# Mutations in a nanobody against sporulation protein YabP

The target is sporulation protein YabP: MNIQSERQIHEIHVGMRKEMSITGVSEVISFDETSVSLKSLCGEMTIEGNDLKLGVLDIDKGVVTLSGRIDTIYYSTETTEEKRGFFSKLFR

The starting nanobody, numbered sequentially along its chain: QVQLVESGGGLVQVGGSLRLSCVVSGSVSNLLLIGWYRQAPGKRREMVADIFFNDRTNYAGSVKGRFTISRDNAKKTSYLQMNNVKPEDTGVYYCRLYYLGSYWGQGTQVTVSS

Structure prediction before any mutation:
């Protein structure tokens, strides 16, 4: 595979917890006023908050921006099957 | 309020050089992605080059090796250095900024003459 051409980079910038820009985005999975879920080069991530609005959405450039009150930013991590299975049995 | 003002367009001879500037004003804390597009009469607007805040650049194949995009974050300015220009480079050149929205300048005319 030829990988000498270009590299995309995944970065997040957050301003005053009310403005956010994200690069290296391959897909926006879902969006509403309280939650944005997307796929990035570094995994799936979720932004939670209030009054969230998408500004720029350009998948060809891998760019997403949003505004609103930003409360939580996290990436989904795969847990080991043992750990995930254990917690599922406890809480269900 | 975000404004983009292009300058530096004009008449240039085939094989010559020209430098375009795009000044961004207003409440902008970060030039996430700024780029140059062009539109010739009767054609669609096409990407020429862009540059991310981390200085990663992309170029249209038709200008690679001849044009160079750069930026100066302190001045909130992007530059497009156009070298070895060709007749097909004629058109209106627009800068575009991605910040919280997508913003366009009003354009500057570049005319390549023989």
């Amino acid at each position: 595979m030829n990988i000498q051409s270009e590299r995309q980079i995944h970065e997040i910038h957050v301003g005053m917890r009310k403005e956010m820009s994200i690069t290296g985005v391959s897909e926006v999975i879902s969006f509403d006023e309280t939650s944005v879920s997307l796929k990035s080069l570094c995994g799936e991530m979720t932004i939670e908050g209030n009054d969230l609005k998408l500004g720029v959405l350009d998948i060809d450039k891998g760019v997403v921006t949003l505004s609103g009150r930003i409360d939580t930013i996290y990436y989904s991590t795969e847990t080991t099957e043992e750990k995930r299975g254990f917690f599922s049995k406890l809480f269900r | 309020q975000v404004q983009l003002v292009e300058s530096g367009g004009g008449l240039v001879q085939v094989g010559g050089s020209l430098r375009l500037s795009c000044v961004v004003s207003g409440s902008v804390s970060n030039l996430l992605l700024i780029g140059w597009y062009r539109q010739a009469p009767g054609k669609r607007r096409e990407m020429v080059a862009d540059i991310f805040f981390n200085d990663r650049t992309n170029y249209a194949g038709s200008v690679k090796g001849r044009f160079t995009i750069s930026r100066d974050n302190a001045k909130k300015t992007s530059y497009l250095q156009m070298n070895n220009v060709k007749p097909e480079d004629t058109g209106v050149y627009y800068c575009r900024l991605y910040y919280l929205g997508s913003y366009w300048g009003q354009g500057t005319q570049v005319t390549v003459s023989s």

Nothing here is measured; every structure and outcome is a computed prediction.

## Trial 1: Asparagine in place of Tyr98, histidine in place of Tyr99

Problem. In the computational model, do these mutations in the binder's CDR3 loop tighten or loosen the complex?

Solution. They loosen the modelled complex. In the starting design, Tyr98 rests against target Val56, Asp58, Lys61 and Val63 and hydrogen-bonds to Asp58, while Tyr99 hydrogen-bonds to target Glu19. The variant cannot be placed reliably. Asparagine probably covers too little of this strand surface, though either mutation could be responsible. The starting design remains the current lead.

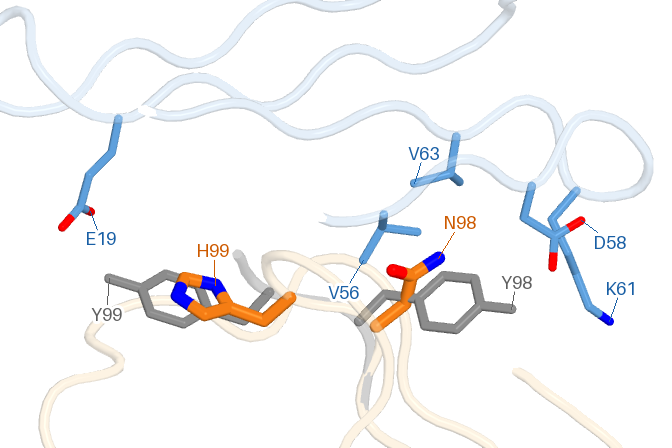
Asparagine in place of Tyr98 and histidine in place of Tyr99, overlaid near target Glu19, Asp58 and Lys61, with old side chains gray, new ones orange and target residues blue. Only one of the repeated predictions is pictured each time, with dashes for its possible hydrogen bonds; the text goes by what most predictions agree on, which may be fewer bonds.

## Trial 2: Tyrosine in place of Leu32, histidine in place of Arg56

Problem. Are these mutations expected to increase the binder's affinity?

Solution. No; a decrease is expected. Leu32 in CDR1 touches target Ser21, while Arg56 in CDR2 lies against target Gln8 and hydrogen-bonds to the backbone of target Arg7. The new contacts are uncertain, but tyrosine may crowd the strand, and histidine may lack arginine's reach.

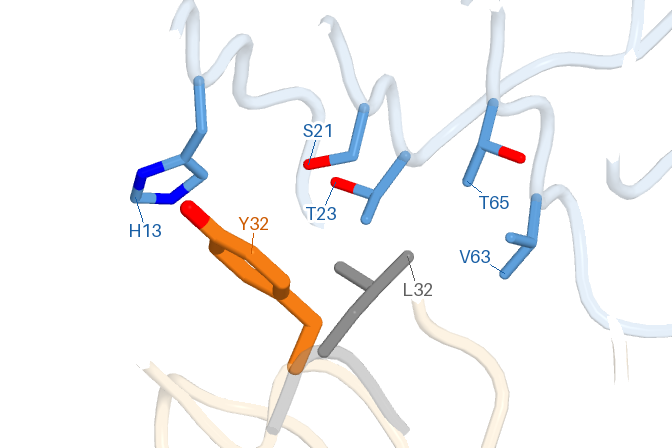
Tyrosine in place of Leu32, overlaid near target Ser21, Thr23 and Val63.

## Trial 3: Glycine in place of Asp50, phenylalanine in place of Gly101

Problem. Is this pair bad news for predicted binding?

Solution. Yes, predicted binding suffers. Binder Asp50 forms a salt bridge with target Lys61, while binder Gly101 only grazes target Val56 and Thr65. Losing the charge pair is a plausible cause, but no dependable structure emerges, and phenylalanine's own effect is unknown.

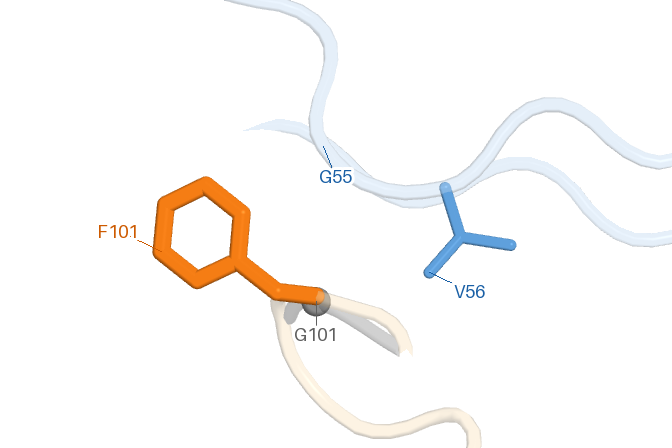
Phenylalanine in place of Gly101, overlaid near target Gly55 and Val56.

## Trial 4: Tryptophan in place of Phe53, phenylalanine in place of Tyr98

Problem. Consider these aromatic exchanges. Do they raise, lower or preserve predicted binding?

Solution. They lower it, and the model cannot settle on an arrangement. Phenylalanine keeps the ring of binder Tyr98 but lacks a hydroxyl to offer target Asp58. Tryptophan may be too bulky where binder Phe53 meets target His13. The trial does not separate these explanations.

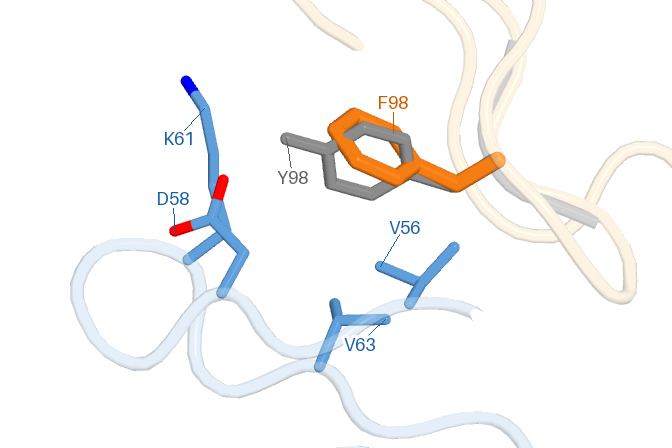
Phenylalanine in place of Tyr98, overlaid near target Val56, Asp58, Lys61 and Val63.

## Trial 5: Threonine in place of Asn54

Problem. Does the variant with threonine in place of Asn54 gain or lose predicted affinity?

Solution. It loses predicted affinity. Binder Asn54, in CDR2, only brushes target Ile9 and Glu11, and threonine's placement is uncertain, so the contacts do not explain the loss. A side chain that branches close to the backbone might disturb the loop's shape.

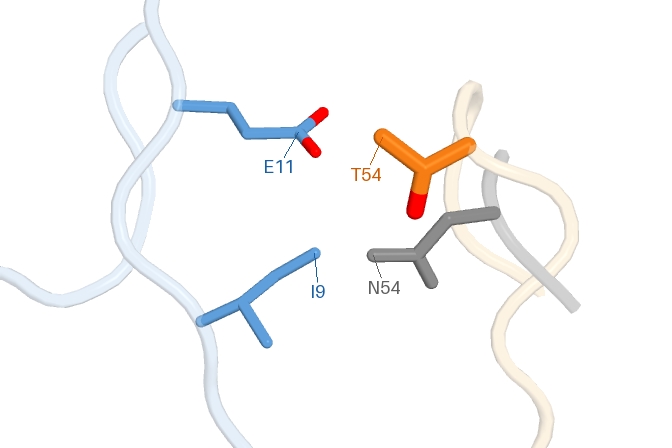
Threonine in place of Asn54, with target Ile9 and Glu11.

## Trial 6: Tryptophan in place of Tyr98, asparagine in place of Tyr99

Problem. How do these mutations change modelled binding?

Solution. They erode it, leaving no trustworthy view of the new contacts. Tryptophan is larger than binder Tyr98 and may not reproduce its hydrogen bond to target Asp58, while asparagine may fall short of target Glu19. Every replacement of Tyr98 so far accompanies a loss, though always alongside another mutation.

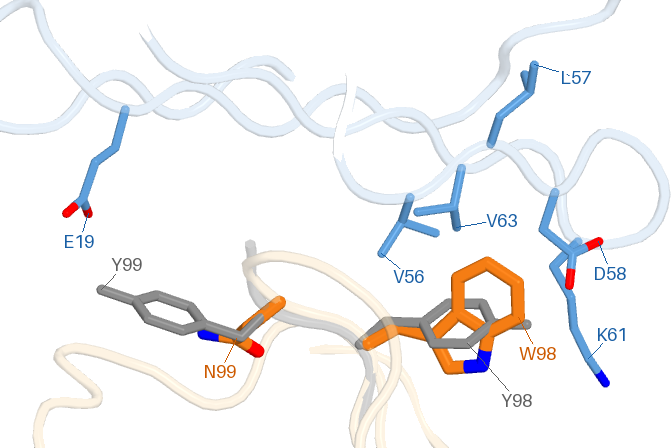
Tryptophan in place of Tyr98 and asparagine in place of Tyr99, overlaid near target Glu19, Val56 and Asp58.

## Trial 7: Lysine in place of Arg56, histidine in place of Leu100

Problem. In the model, does this pair tighten or loosen the complex?

Solution. It loosens the modelled complex, whose geometry becomes uncertain. Binder Leu100 leans on target Glu19 and makes a backbone hydrogen bond to target Thr65; a polar ring may fit there less well. Lysine keeps the charge of binder Arg56 but lacks its broad hydrogen-bonding group, which may matter at the backbone of target Arg7.

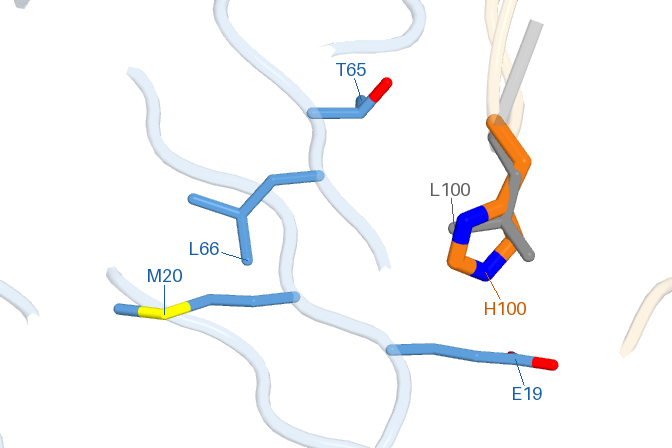
Histidine in place of Leu100, overlaid near target Glu19, Thr65 and Leu66.

## Trial 8: Tyrosine in place of Asn54, valine in place of Arg56

Problem. Are these CDR2 mutations expected to increase affinity?

Solution. No; a decrease is expected. Valine's side chain cannot replace arginine's hydrogen bond to target Arg7, and tyrosine adds bulk where asparagine only skims target Ile9 and Glu11. Either could hurt, and the variant has no reliable structure to consult.

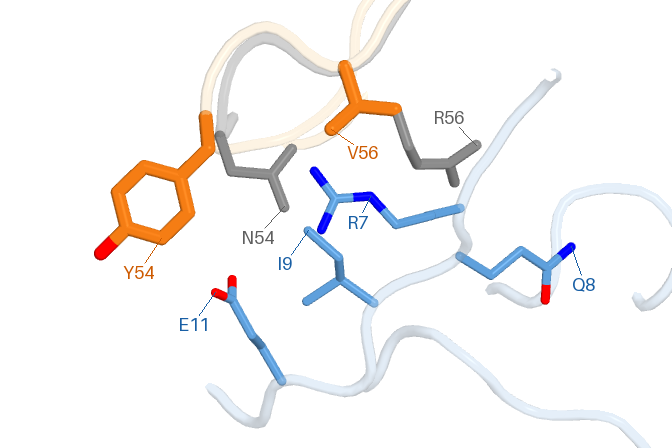
Tyrosine in place of Asn54 and valine in place of Arg56, overlaid near target Arg7, Gln8, Ile9 and Glu11.

## Trial 9: Glutamate in place of Asn54

Problem. Is glutamate in place of Asn54 bad news for predicted binding?

Solution. Yes, predicted binding suffers. Its contacts are unresolved, but glutamate could repel nearby target Glu11. Charge cannot explain the loss with neutral threonine, however, so a preference for asparagine's shape or hydrogen bonding better fits all the variants at binder position 54.

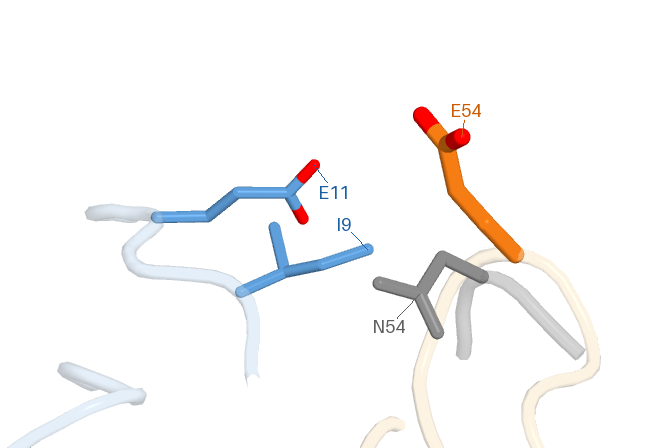
Glutamate in place of Asn54, overlaid near target Ile9 and Glu11.

## Trial 10: Threonine in place of Tyr59, tyrosine in place of Gly101

Problem. Consider these mutations in CDR2 and CDR3. Do they raise, lower or preserve predicted binding?

Solution. They raise it. Binder Tyr59 has no steady target contact, whereas Thr59 makes a backbone-to-backbone hydrogen bond with target Gln4, and neighbouring binder Asn58 gains a hydrogen bond to target Ser5. The smaller side chain may let the target's N-terminal segment approach. Meanwhile, binder Tyr101 settles against target Gly55, whose lack of a side chain can leave room for a flat ring. Either mutation may supply the gain, and both enter the current lead.

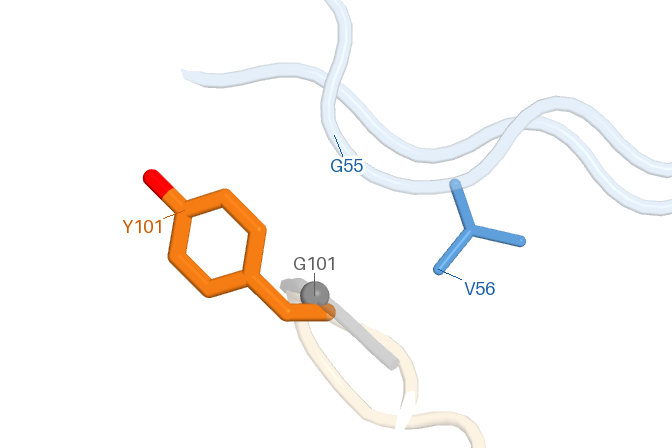
Tyrosine in place of Gly101, with target Gly55 and Val56.

## Trial 11: Leucine in place of Phe53

Problem. Does the current lead gain or lose predicted affinity with leucine in place of Phe53?

Solution. It gains predicted affinity. Both side chains sit against target His13, so the contacts alone do not explain the gain. The smaller, still hydrophobic leucine may be easier to accommodate. Leu53 is carried forward.

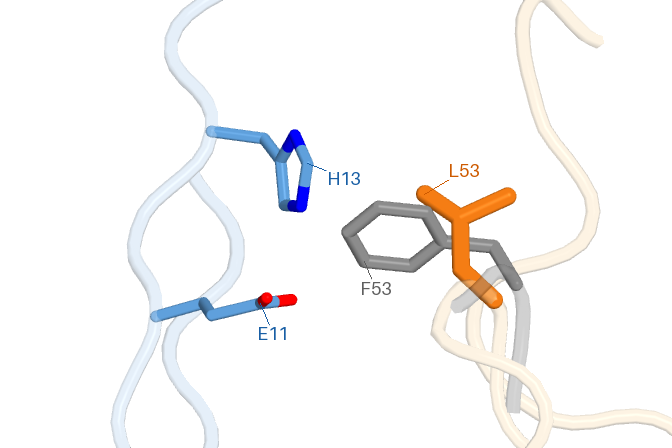
Leucine in place of Phe53, with target Glu11 and His13.

## Trial 12: Serine in place of Leu33, threonine in place of Leu53

Problem. Briefly, how does this pair change modelled binding?

Solution. It erodes modelled binding severely, and no convincing complex emerges. Binder Leu33 lies against target Lys61, and binder Leu53 against target His13. Lysine's long hydrocarbon stem and histidine's ring both offer packing surface, which the smaller polar replacements probably cover poorly. The blame cannot be divided between them.

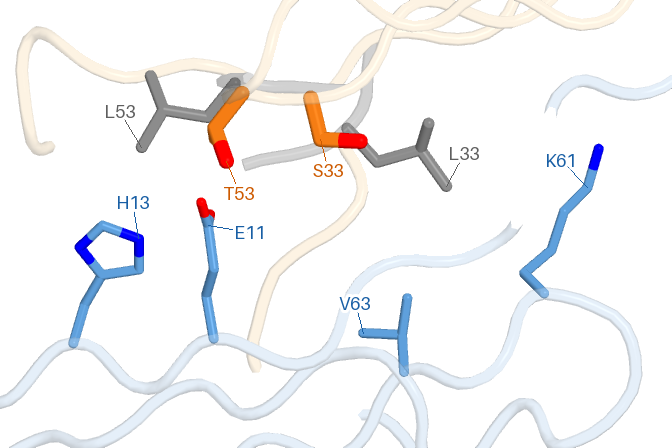
Serine in place of Leu33 and threonine in place of Leu53, overlaid near target His13 and Lys61.

## Trial 13: Phenylalanine in place of Arg56

Problem. In the model, does phenylalanine in place of Arg56 tighten or loosen the complex?

Solution. It greatly loosens the modelled complex. In the current lead, Arg56 runs along target Glu6, Arg7 and Gln8 and hydrogen-bonds to the Arg7 backbone. Phenylalanine cannot be positioned with confidence, but a ring with neither charge nor hydrogen-bond donors probably suits this polar loop poorly. This single mutation isolates a preference for arginine that the earlier pairs only suggest.

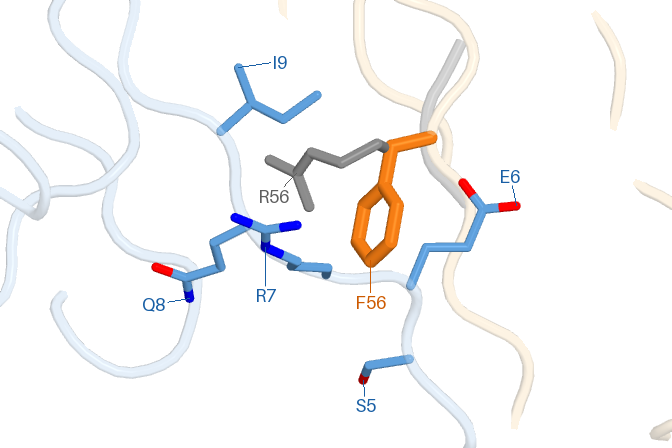
Phenylalanine in place of Arg56, overlaid near target Glu6, Arg7 and Gln8.

## Trial 14: Valine in place of Phe52

Problem. Is valine in place of Phe52 expected to increase affinity?

Solution. No; a large decrease is expected. Binder Phe52, in CDR2, spans the target strand residues Thr23 and Val63. The variant's binding geometry is unclear, but valine, although hydrophobic, is probably too short to cover both.

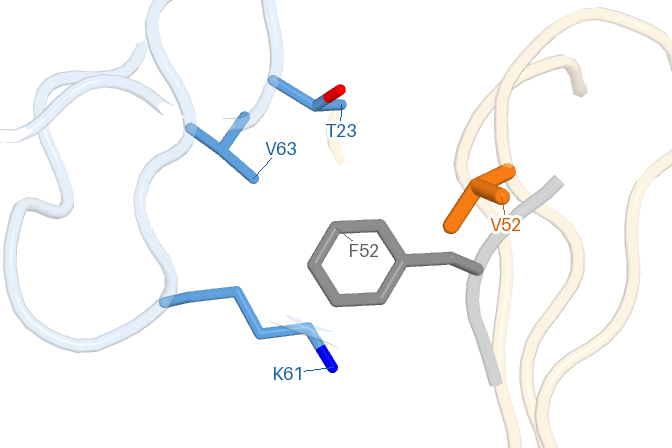
Valine in place of Phe52, with target Thr23, Lys61 and Val63.

## Trial 15: Arginine in place of Leu33, isoleucine in place of Leu53

Problem. Are these mutations bad news for predicted binding?

Solution. Yes, predicted binding suffers badly, with no dependable placement of the binder. Arginine brings positive charge to a position that touches target Lys61, inviting repulsion. Isoleucine, like threonine earlier, branches near the backbone and may fit poorly against target His13. Both trials alter the same two leucines, so neither shows which matters more.

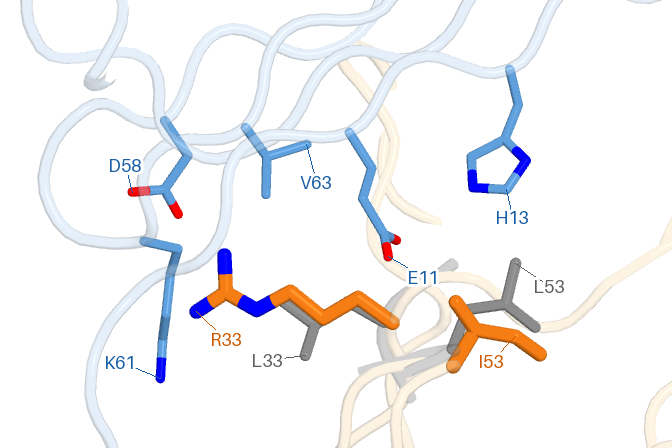
Arginine in place of Leu33 and isoleucine in place of Leu53, overlaid near target His13, Asp58 and Lys61.

## Trial 16: Serine in place of Tyr99, threonine in place of Ser102

Problem. Consider these CDR3 mutations. Do they raise, lower or preserve predicted binding?

Solution. They raise it, and both join the current lead. Binder Ser99 gives up tyrosine's hydrogen bond to target Glu19 and only skims target Val56 and Thr65. Binder Thr102, with its extra methyl group, rests against target Val56, which Ser102 hardly reaches.

Elsewhere, binder Ser29 and Asn30 gain hydrogen bonds to target Glu19 and Ser21, respectively, and binder Leu32 reaches target Val63. Binder Leu53, Asn54 and Arg56 lose their respective packing against target His13, Glu11 and Gln8. This suggests that the interface shifts toward CDR1, though neither mutation can take sole credit.

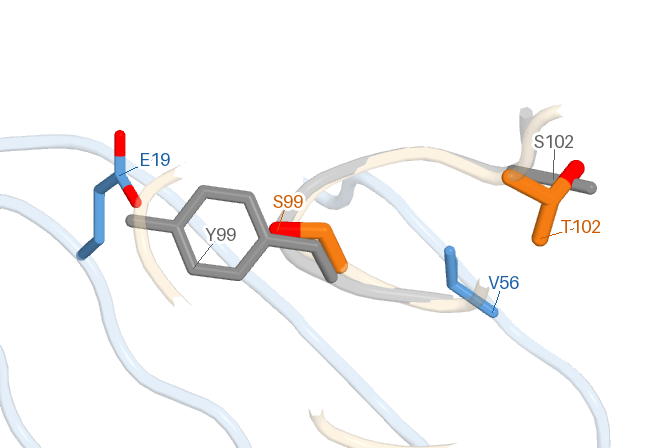
Serine in place of Tyr99 and threonine in place of Ser102, with target Glu19 and Val56.

## What YabP wants from a binder

The best design overall carries Leu53, Thr59, Ser99, Tyr101 and Thr102. It is predicted to bind far better than the starting nanobody, through a confidently modelled interface.

Its sequence is: QVQLVESGGGLVQVGGSLRLSCVVSGSVSNLLLIGWYRQAPGKRREMVADIFLNDRTNTAGSVKGRFTISRDNAKKTSYLQMNNVKPEDTGVYYCRLYSLYTYWGQGTQVTVSS

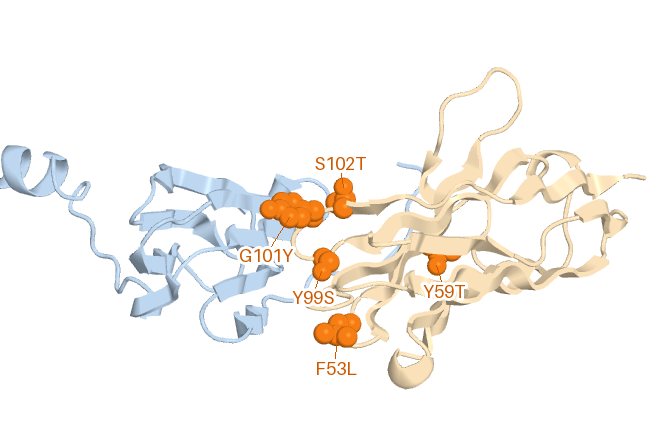
The whole final complex, with the target pale blue, the binder pale orange and side chains that differ from the start as orange spheres.

The predictions most clearly favor the binder residues tested singly: a large ring at 52 over target Thr23 and Val63, leucine rather than phenylalanine at 53, asparagine at 54 and arginine at 56. In the final complex, Asn54 hydrogen-bonds to target Glu11 and Arg56 lies against target Ile9.

With less certainty, paired mutations favor keeping hydrophobic Leu33, acidic Asp50 and aromatic Tyr98 around target Lys61, along with the leucines at binder positions 32 and 100. They also favor threonine at 59 beside target Gln4, tyrosine at 101 against target Gly55, and a small serine at 99 combined with threonine at 102 against target Val56.

The predictions argue against shrinking binder Phe52 or replacing Asn54 or Arg56. More tentatively, they discourage replacing Tyr98, removing the salt bridge to target Lys61, or putting a small polar or positively charged side chain at binder position 33.